Redesigning a minibinder against a ribonuclease P protein

The target is the ribonuclease P protein component from an unclassified Elusimicrobiota bacterium: MKEFAFPRASRLRLKKDFEAVFEAGRKTATSSLVAWHDPGGEKERKLGLMVSKKIGGAVERNRLKRLLREAFRLSKRELKEGTRLIIYPKAGCAVKNLAQARAALEDLRRKARLNNDGK

The starting binder has 93 residues: ESEAERLKRELRRALRRLKRGGAPPEVIAGAYVLLNEIELAETEEEREAAMEELAEFAALSDEELAERLRELFGEDFDWDFWGENFFSSAFAQ

This is the structural model for those sequences.
Amino acid sequence: MKEFAFPRASRLRLKKDFEAVFEAGRKTATSSLVAWHDPGGEKERKLGLMVSKKIGGAVERNRLKRLLREAFRLSKRELKEGTRLIIYPKAGCAVKNLAQARAALEDLRRKARLNNDGK
Amino acid sequence: ESEAERLKRELRRALRRLKRGGAPPEVIAGAYVLLNEIELAETEEEREAAMEELAEFAALSDEELAERLRELFGEDFDWDFWGENFFSSAFAQ
């Protein structure tokens, strides 16, 4: 199965967005994840991922990325509108399946107060 | 001033130099991870690991620092943001 490819023009534009979130955004940590986040300037919620080689080999890293993307997709309506979210899984991240990825994102949203209803 | 704060100050100076030199985004992002890991540690084990890592990286030259950060993050730093609707249209469900 081929990996999903992202447009290259979007990459160039989004470079400044990553730096802005890192420099001015809020930071939150949970047991599995670290995140930088800000309210953004657009209505669309956005996700960026940063998976270090501390997680494991390329297959394991790609699987974790896919799990977190899918979890984000399935729960996007619960995230505050416009949020830009950069996720960095901790070296000890225990996420191995979609249910665990969804739970990890829910924990992050609660601790960061990023739930759409202000929780 | 704690040792962690001194080491973070050294790393921040290196980060500023790397930015002026045009370092790629995966290096910049990796440096931000290092600078924040102690603050974001939730356990003593995490704090100790973060401190050891910070000390190791702060001792590197700018060139060594950039190389190590690129090695750790360069392949799997997804610096493109994906919008919520992009995933809806792009992945079969």

The site combines hydrophobic target residues, including Phe18, Phe22, Trp36 and Met50, with many lysines and arginines. The binder lays its second helix across this surface and pairs a short strand with the target's. All structures and binding effects here are computed estimates, untested by experiment. Each round changes the best design so far; the changed residues are the binder's, and their contact partners are the target's.

Round 1 tests D78E/F86W. Asp78 forms a backbone hydrogen bond with target Leu49 and a salt bridge with Arg69, while Phe86 grazes Glu44. Predicted recognition of the target is better, and both changes are kept. Glu78 retains both interactions, Trp86 finds no steady partner, and the binder shifts, adding a salt bridge from its Lys19 to target Glu19. The repositioning may explain the gain, but neither change can be credited alone.

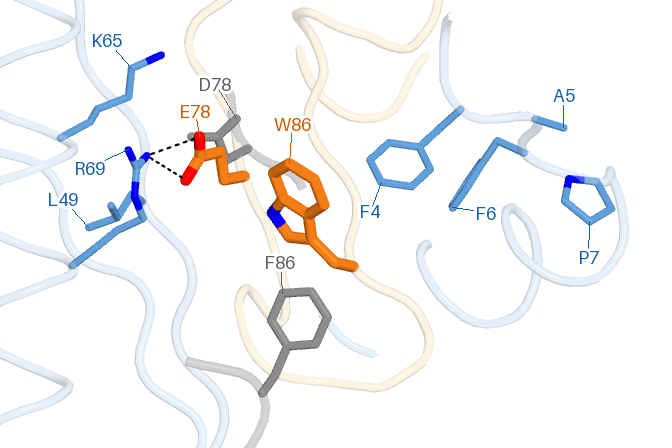
D78E/F86W near target Phe4, Leu49 and Arg69, with old side chains gray, new ones orange and target residues blue. Here and below, any dashes link polar atoms that lie close in one sampled model; the text goes by what most predictions agree on, which may be fewer bonds.

Round 2 tests L40S/F87I. Leu40 rests against target Lys27, Ala29, Val34 and Trp36, and Phe87 against Phe6 and Leu14. In the modeled complex, the pair is strongly affinity-reducing. Both smaller replacements only skim the surface, probably leaving hydrophobic patches uncovered.

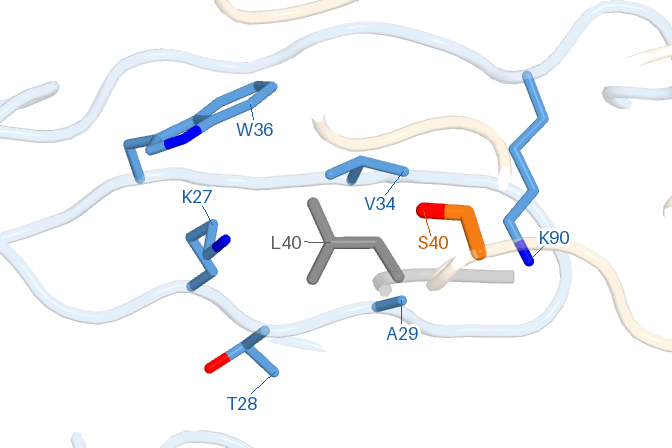
L40S beside target Lys27, Ala29, Val34 and Trp36.

Round 3 brings E42G/E53R. Glu42 touches target Ala29 and forms salt bridges with Lys90 and Lys111; Glu53 pairs with Lys54. The binder is predicted to bind more loosely. Gly42 makes no lasting contact, and Arg53 puts positive charge beside Lys54, so lost charge complementarity is the likely cause.

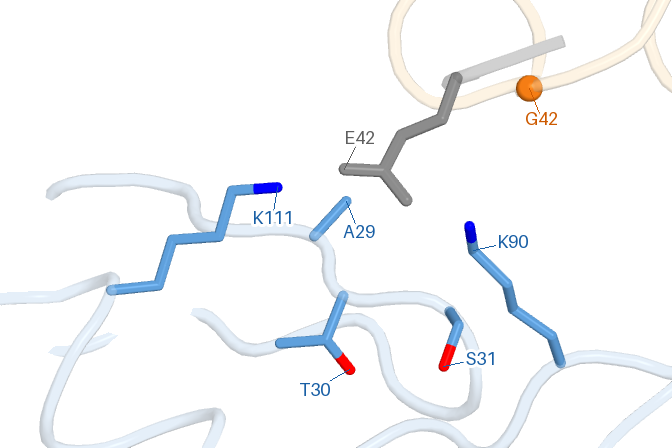
E42G with target Ala29, Lys90 and Lys111.

Round 4 tries I28Q/E53R. Ile28 lies against target Phe18 and Glu19, while Glu53 pairs with Lys54. These changes seem to leave predicted affinity much lower. Gln28 hardly reaches its neighbors, Arg53 again faces a like charge, and the binder moves. Lost hydrophobic packing plausibly compounds the repulsion.

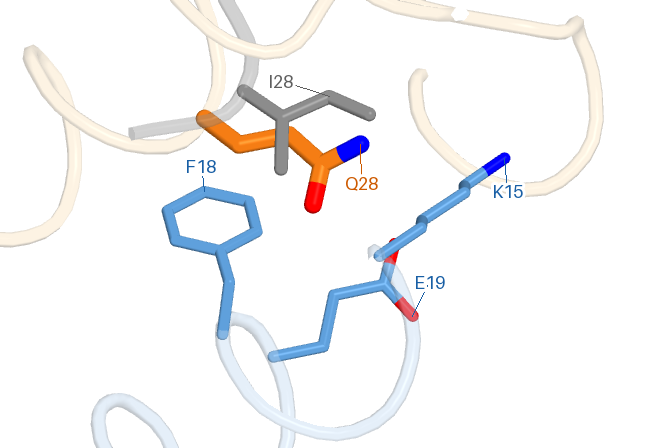
I28Q near target Lys15, Phe18 and Glu19.

In round 5, E46L/E78Q replaces glutamates that pair with target Lys90 and Arg69, respectively. The expected effect is much weaker binding. Leu46 has no stable contact; Gln78 keeps the backbone bond to Leu49 but offers Arg69 only a hydrogen bond. Neutral side chains appear to be poor substitutes opposite these basic residues.

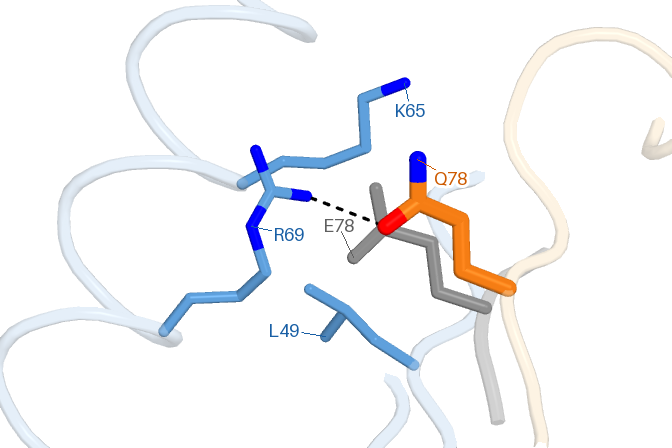
E78Q with target Leu49, Lys65 and Arg69.

Round 6 tests K19D/E26L. Lys19 bridges to target Glu19 and Glu23, and Glu26 brushes Met50. Modeled recognition is far poorer. Asp19 reaches Lys15 but sits near the negative Glu19, while Leu26 remains peripheral. This acidic corner of the target probably prefers a positive partner.

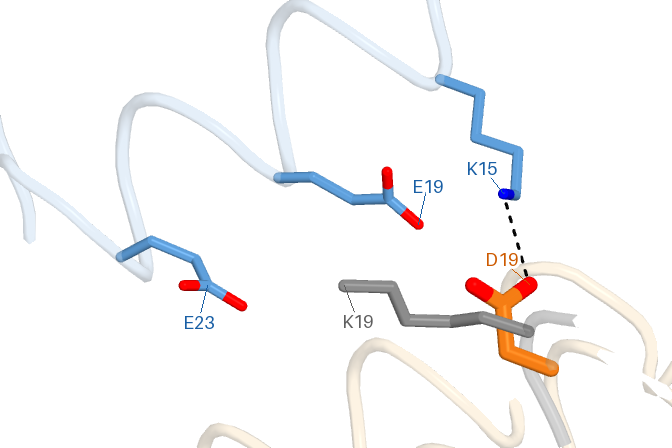
K19D among target Lys15, Glu19 and Glu23.

Round 7 introduces N36D/F87Y. Asn36 hydrogen-bonds to target Lys27 and leans on Trp36; Phe87 touches Phe6 and Leu14. The pair is computed to enhance affinity and is carried forward. Asp36 forms a salt bridge with Lys27 and a hydrogen bond with Trp36, a plausible source of the gain. The tail may also contribute: Tyr87 keeps Leu14, and binder Phe91 now meets target Phe4.

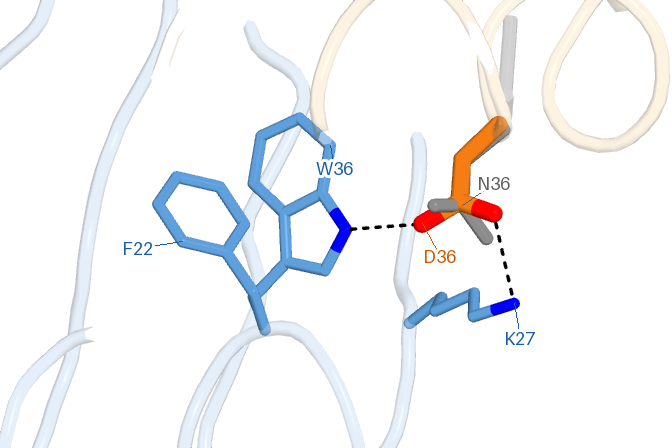
N36D beside target Phe22, Lys27 and Trp36.

Round 8 tries A29G/F91E. Ala29 sits against target Phe22, and Phe91 against Phe4. Afterward, the binder is expected to hold more loosely. Gly29 scarcely meets Phe22, and Glu91 turns to Arg73. That new salt bridge apparently fails to repay the lost packing, and glycine may also destabilize the helix.

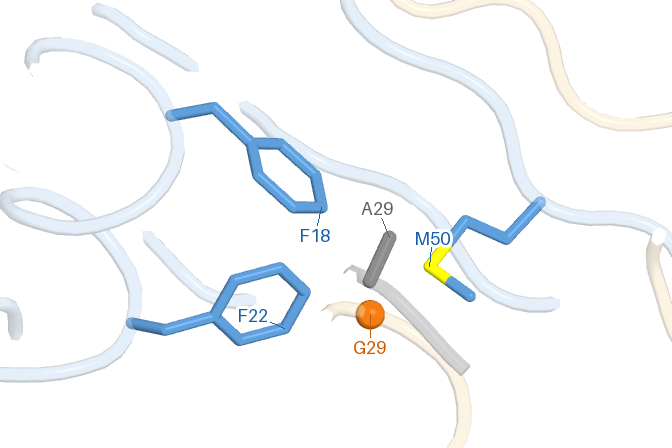
A29G near target Phe18, Phe22 and Met50.

Round 9 tests I28V/F73I. Ile28 contacts target Phe18 and Glu19, while Phe73 covers Met50, Ser52 and Tyr88. Predicted affinity seems to stay about where it was, and the changes are not adopted. Val28 preserves its contacts, whereas Ile73 touches only lightly. New packing nearby, such as binder Val33 on target Met50, may compensate.

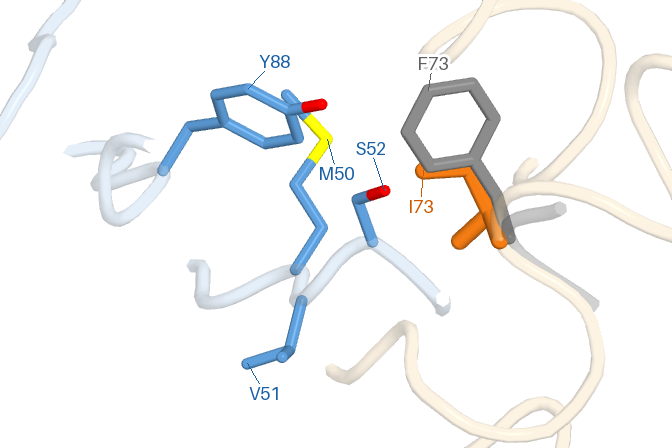
F73I with target Met50, Ser52 and Tyr88.

Round 10 brings E75M/F91Q. Glu75 has a salt bridge to target Arg61 and a backbone hydrogen bond with Lys65; Phe91 rests on Phe4. The computed effect is weaker binding. Neither replacement holds a partner, and the binder shifts, suggesting that the charge, the aromatic ring or both help to seat it.

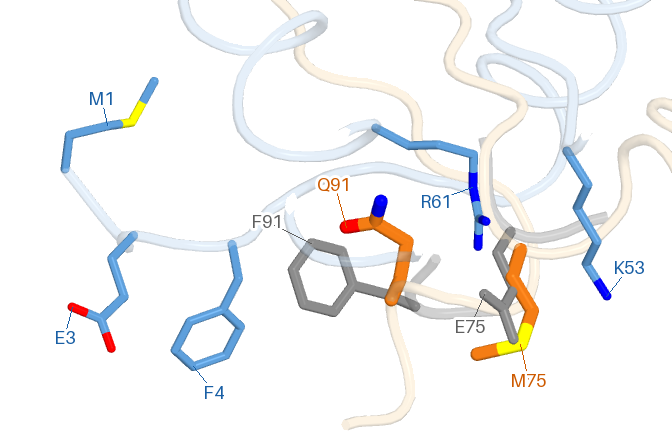
E75M/F91Q with target Phe4, Lys53 and Arg61.

Round 11 tries V33M/L72N. Val33 nestles against target Phe22, Trp36 and Tyr88, and Leu72 shares a backbone hydrogen bond with Lys53. Predicted recognition is poorer. Met33 exchanges Phe22 for Met50, Asn72 loses the backbone bond, and binder Glu37 loses its hydrogen bond to target Tyr88. Either change could be responsible.

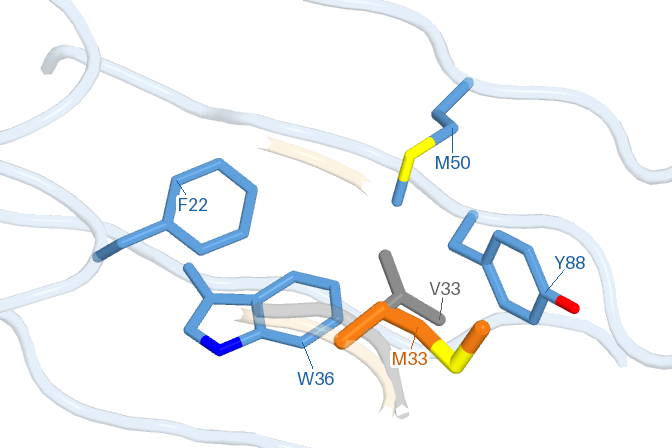
V33M among target Phe22, Trp36, Met50 and Tyr88.

Round 12 tests D36V/F91V. Asp36 bonds to target Lys27 and Trp36, and Phe91 contacts Phe4. In the model, the pair sharply reduces affinity. Val36 still touches both neighbors but cannot make the polar bonds, and Val91 disengages. Packing alone is probably insufficient at position 36.

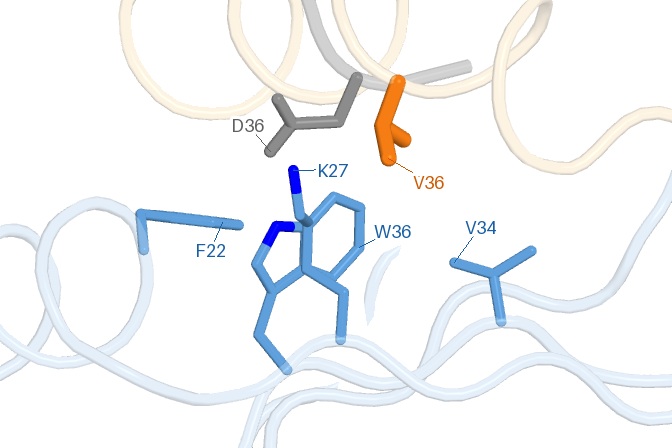
D36V beside target Lys27, Val34 and Trp36.

In round 13, D36S/W79V alters the same aspartate along with Trp79, which fits among target Leu14, Asp17, Phe18, Lys46, Leu47, Gly48 and Ile86. The binder is predicted to bind far more loosely. Ser36 retains Trp36 but loses Lys27, Val79 has no steady contact, and the binder shifts. Valine is presumably too small to fill the tryptophan's pocket.

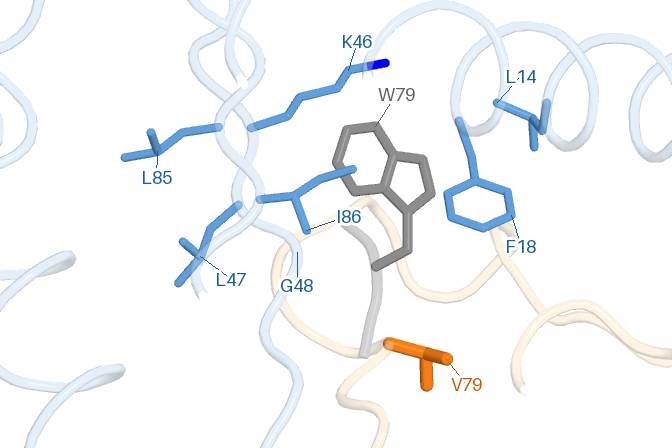
W79V with target Leu14, Phe18, Leu47 and Ile86.

Round 14 introduces F73A/F77R. Phe73 covers target Met50, Ser52 and Tyr88; Phe77 meets Phe18 and Met50. The pair seems to leave modeled affinity lower. The binder moves, with Ala73 making only glancing contacts and Arg77 none that persist. Since reduced contact at position 73 is tolerated in round 9, losing Phe77 may matter more.

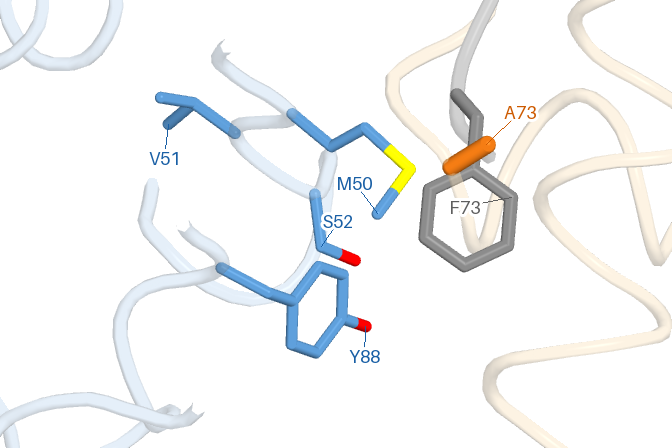
F73A near target Met50, Ser52 and Tyr88.

Round 15 tries V33M/L72Q, revisiting the valine among the target's aromatic rings and the leucine bonded to Lys53. Binding is expected to get weaker. Gln72 keeps the backbone bond and adds a hydrogen bond to Ser52, but Met33 again leaves Phe22, and binder Glu37 again releases target Tyr88. This repetition casts suspicion on the longer methionine without isolating it.

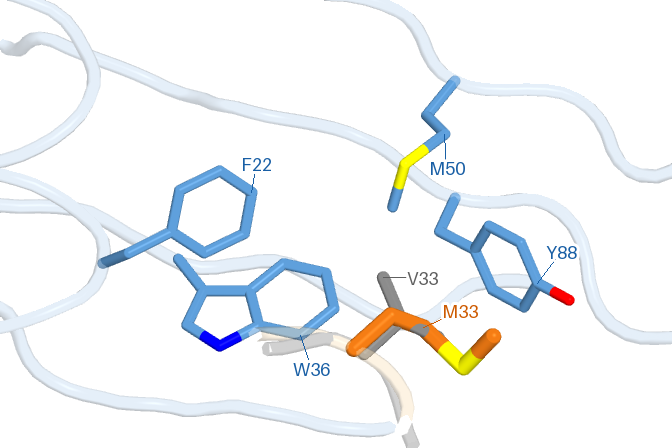
V33M with target Phe22, Trp36, Met50 and Tyr88.

Round 16 tests E78D/S88E. Glu78 engages target Leu49 and Arg69, and Ser88 touches Phe4. Computed recognition is poorer. Asp78 keeps both interactions, Glu88 leaves Phe4, and the bridge from binder Lys19 to target Glu19 disappears. The result fits a preference for glutamate at 78, although that residue's own contacts do not explain one.

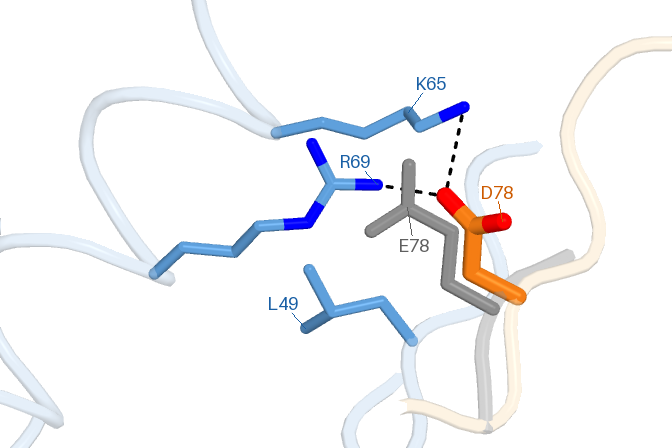
E78D beside target Leu49, Lys65 and Arg69.

Round 17 brings D80V/F81W. Both original residues make backbone bonds with target Leu47; Asp80 also touches Lys46 near the like-charged Glu44, and Phe81 lies on Leu47, Gly48 and Arg69. The pair is predicted to reduce affinity. Val80 keeps its backbone bond and takes over packing on Leu47 and Arg69, while Trp81 loses its bond and moves to Leu14, Glu44 and Lys46. The larger ring may not fit the original loop arrangement.

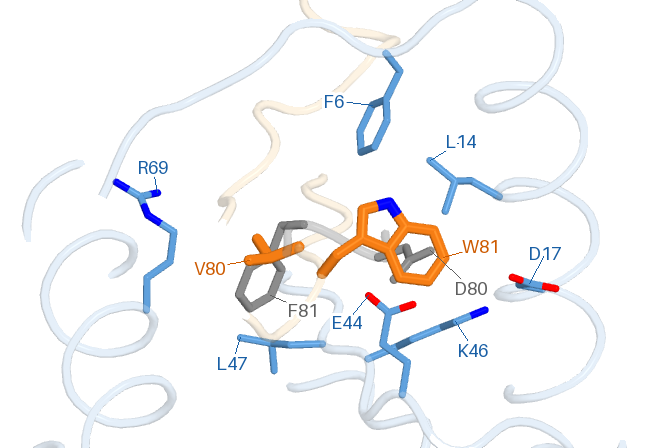
D80V/F81W near target Lys46, Leu47 and Arg69, with the old binder overlaid on the new pose.

Round 18 tries L40W/E42W. Leu40 contacts target Lys27, Val34 and Trp36, and Glu42 pairs with Lys90 and Lys111. The binder is expected to bind much more loosely. Trp40 keeps those contacts and adds Ala29, but Trp42 rests on Thr30 and Ser31 without either salt bridge. Extra bulk apparently cannot replace the charge.

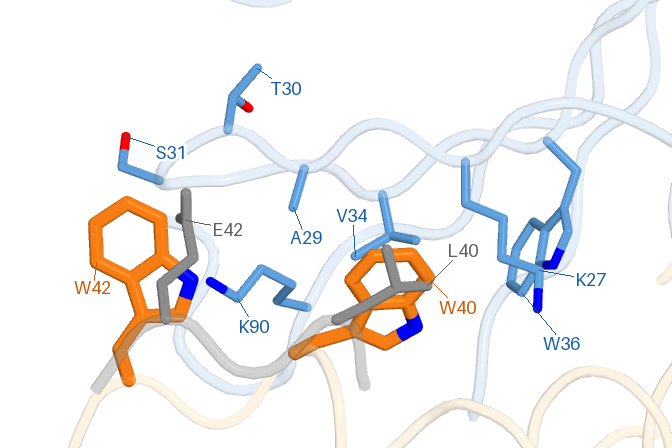
L40W/E42W with target Thr30, Val34, Trp36 and Lys90.

In round 19, L40Y/D76I changes the same leucine along with Asp76, which has a backbone bond to target Val51 and salt bridges to Arg61 and Lys65. Predicted affinity appears much lower. Tyr40 gains a backbone hydrogen bond with Lys90 but leaves Lys27 and Trp36, and Ile76 touches only Met50. Losing the aspartate's network probably contributes, as the binder also shifts.

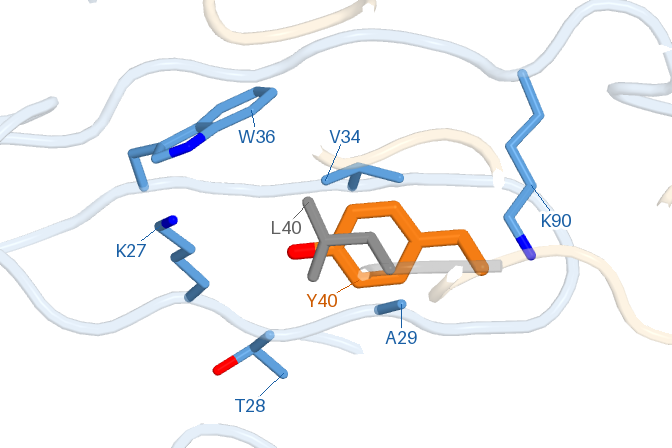
L40Y near target Ala29, Val34, Trp36 and Lys90.

The best design overall comes from round 7, carries D78E/F86W and N36D/F87Y, and is predicted to bind far better than the start: ESEAERLKRELRRALRRLKRGGAPPEVIAGAYVLLDEIELAETEEEREAAMEELAEFAALSDEELAERLRELFGEDFEWDFWGENWYSSAFAQ

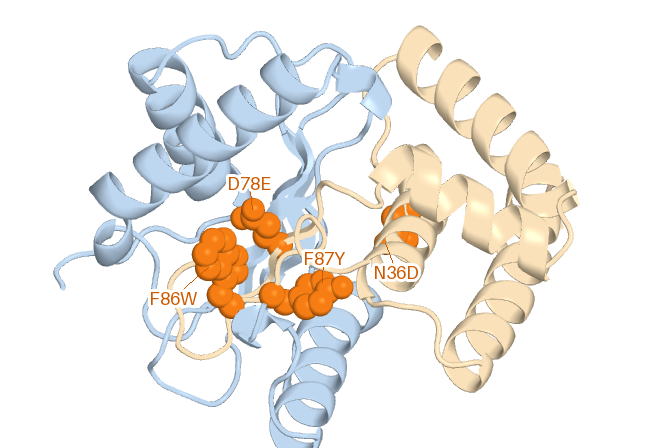
The final complex, with the target pale blue, the binder pale orange and side chains that differ from the start as orange spheres.

The predictions favor a binder that surrounds well-fitted hydrophobic contacts with acidic side chains. Its Asp36 faces target Lys27, Glu42 and Glu46 face Lys90, Glu53 faces Lys54, Glu75 and Asp76 face Arg61, and Glu78 faces Arg69. Binder Lys19 supplies the opposite charge for the target's acidic corner. For packing, the models favor compact aliphatic residues at binder positions 28, 29 and 33, leucine at 40, and aromatic rings at 77, 79, 81 and 91, supported by backbone bonds to target Leu47, Leu49 and Val51. Because the changes come in pairs, these individual preferences remain inferences. Together they argue against neutralizing or reversing paired charges, shrinking Leu40 or Trp79, and adding bulk where a side chain already fits.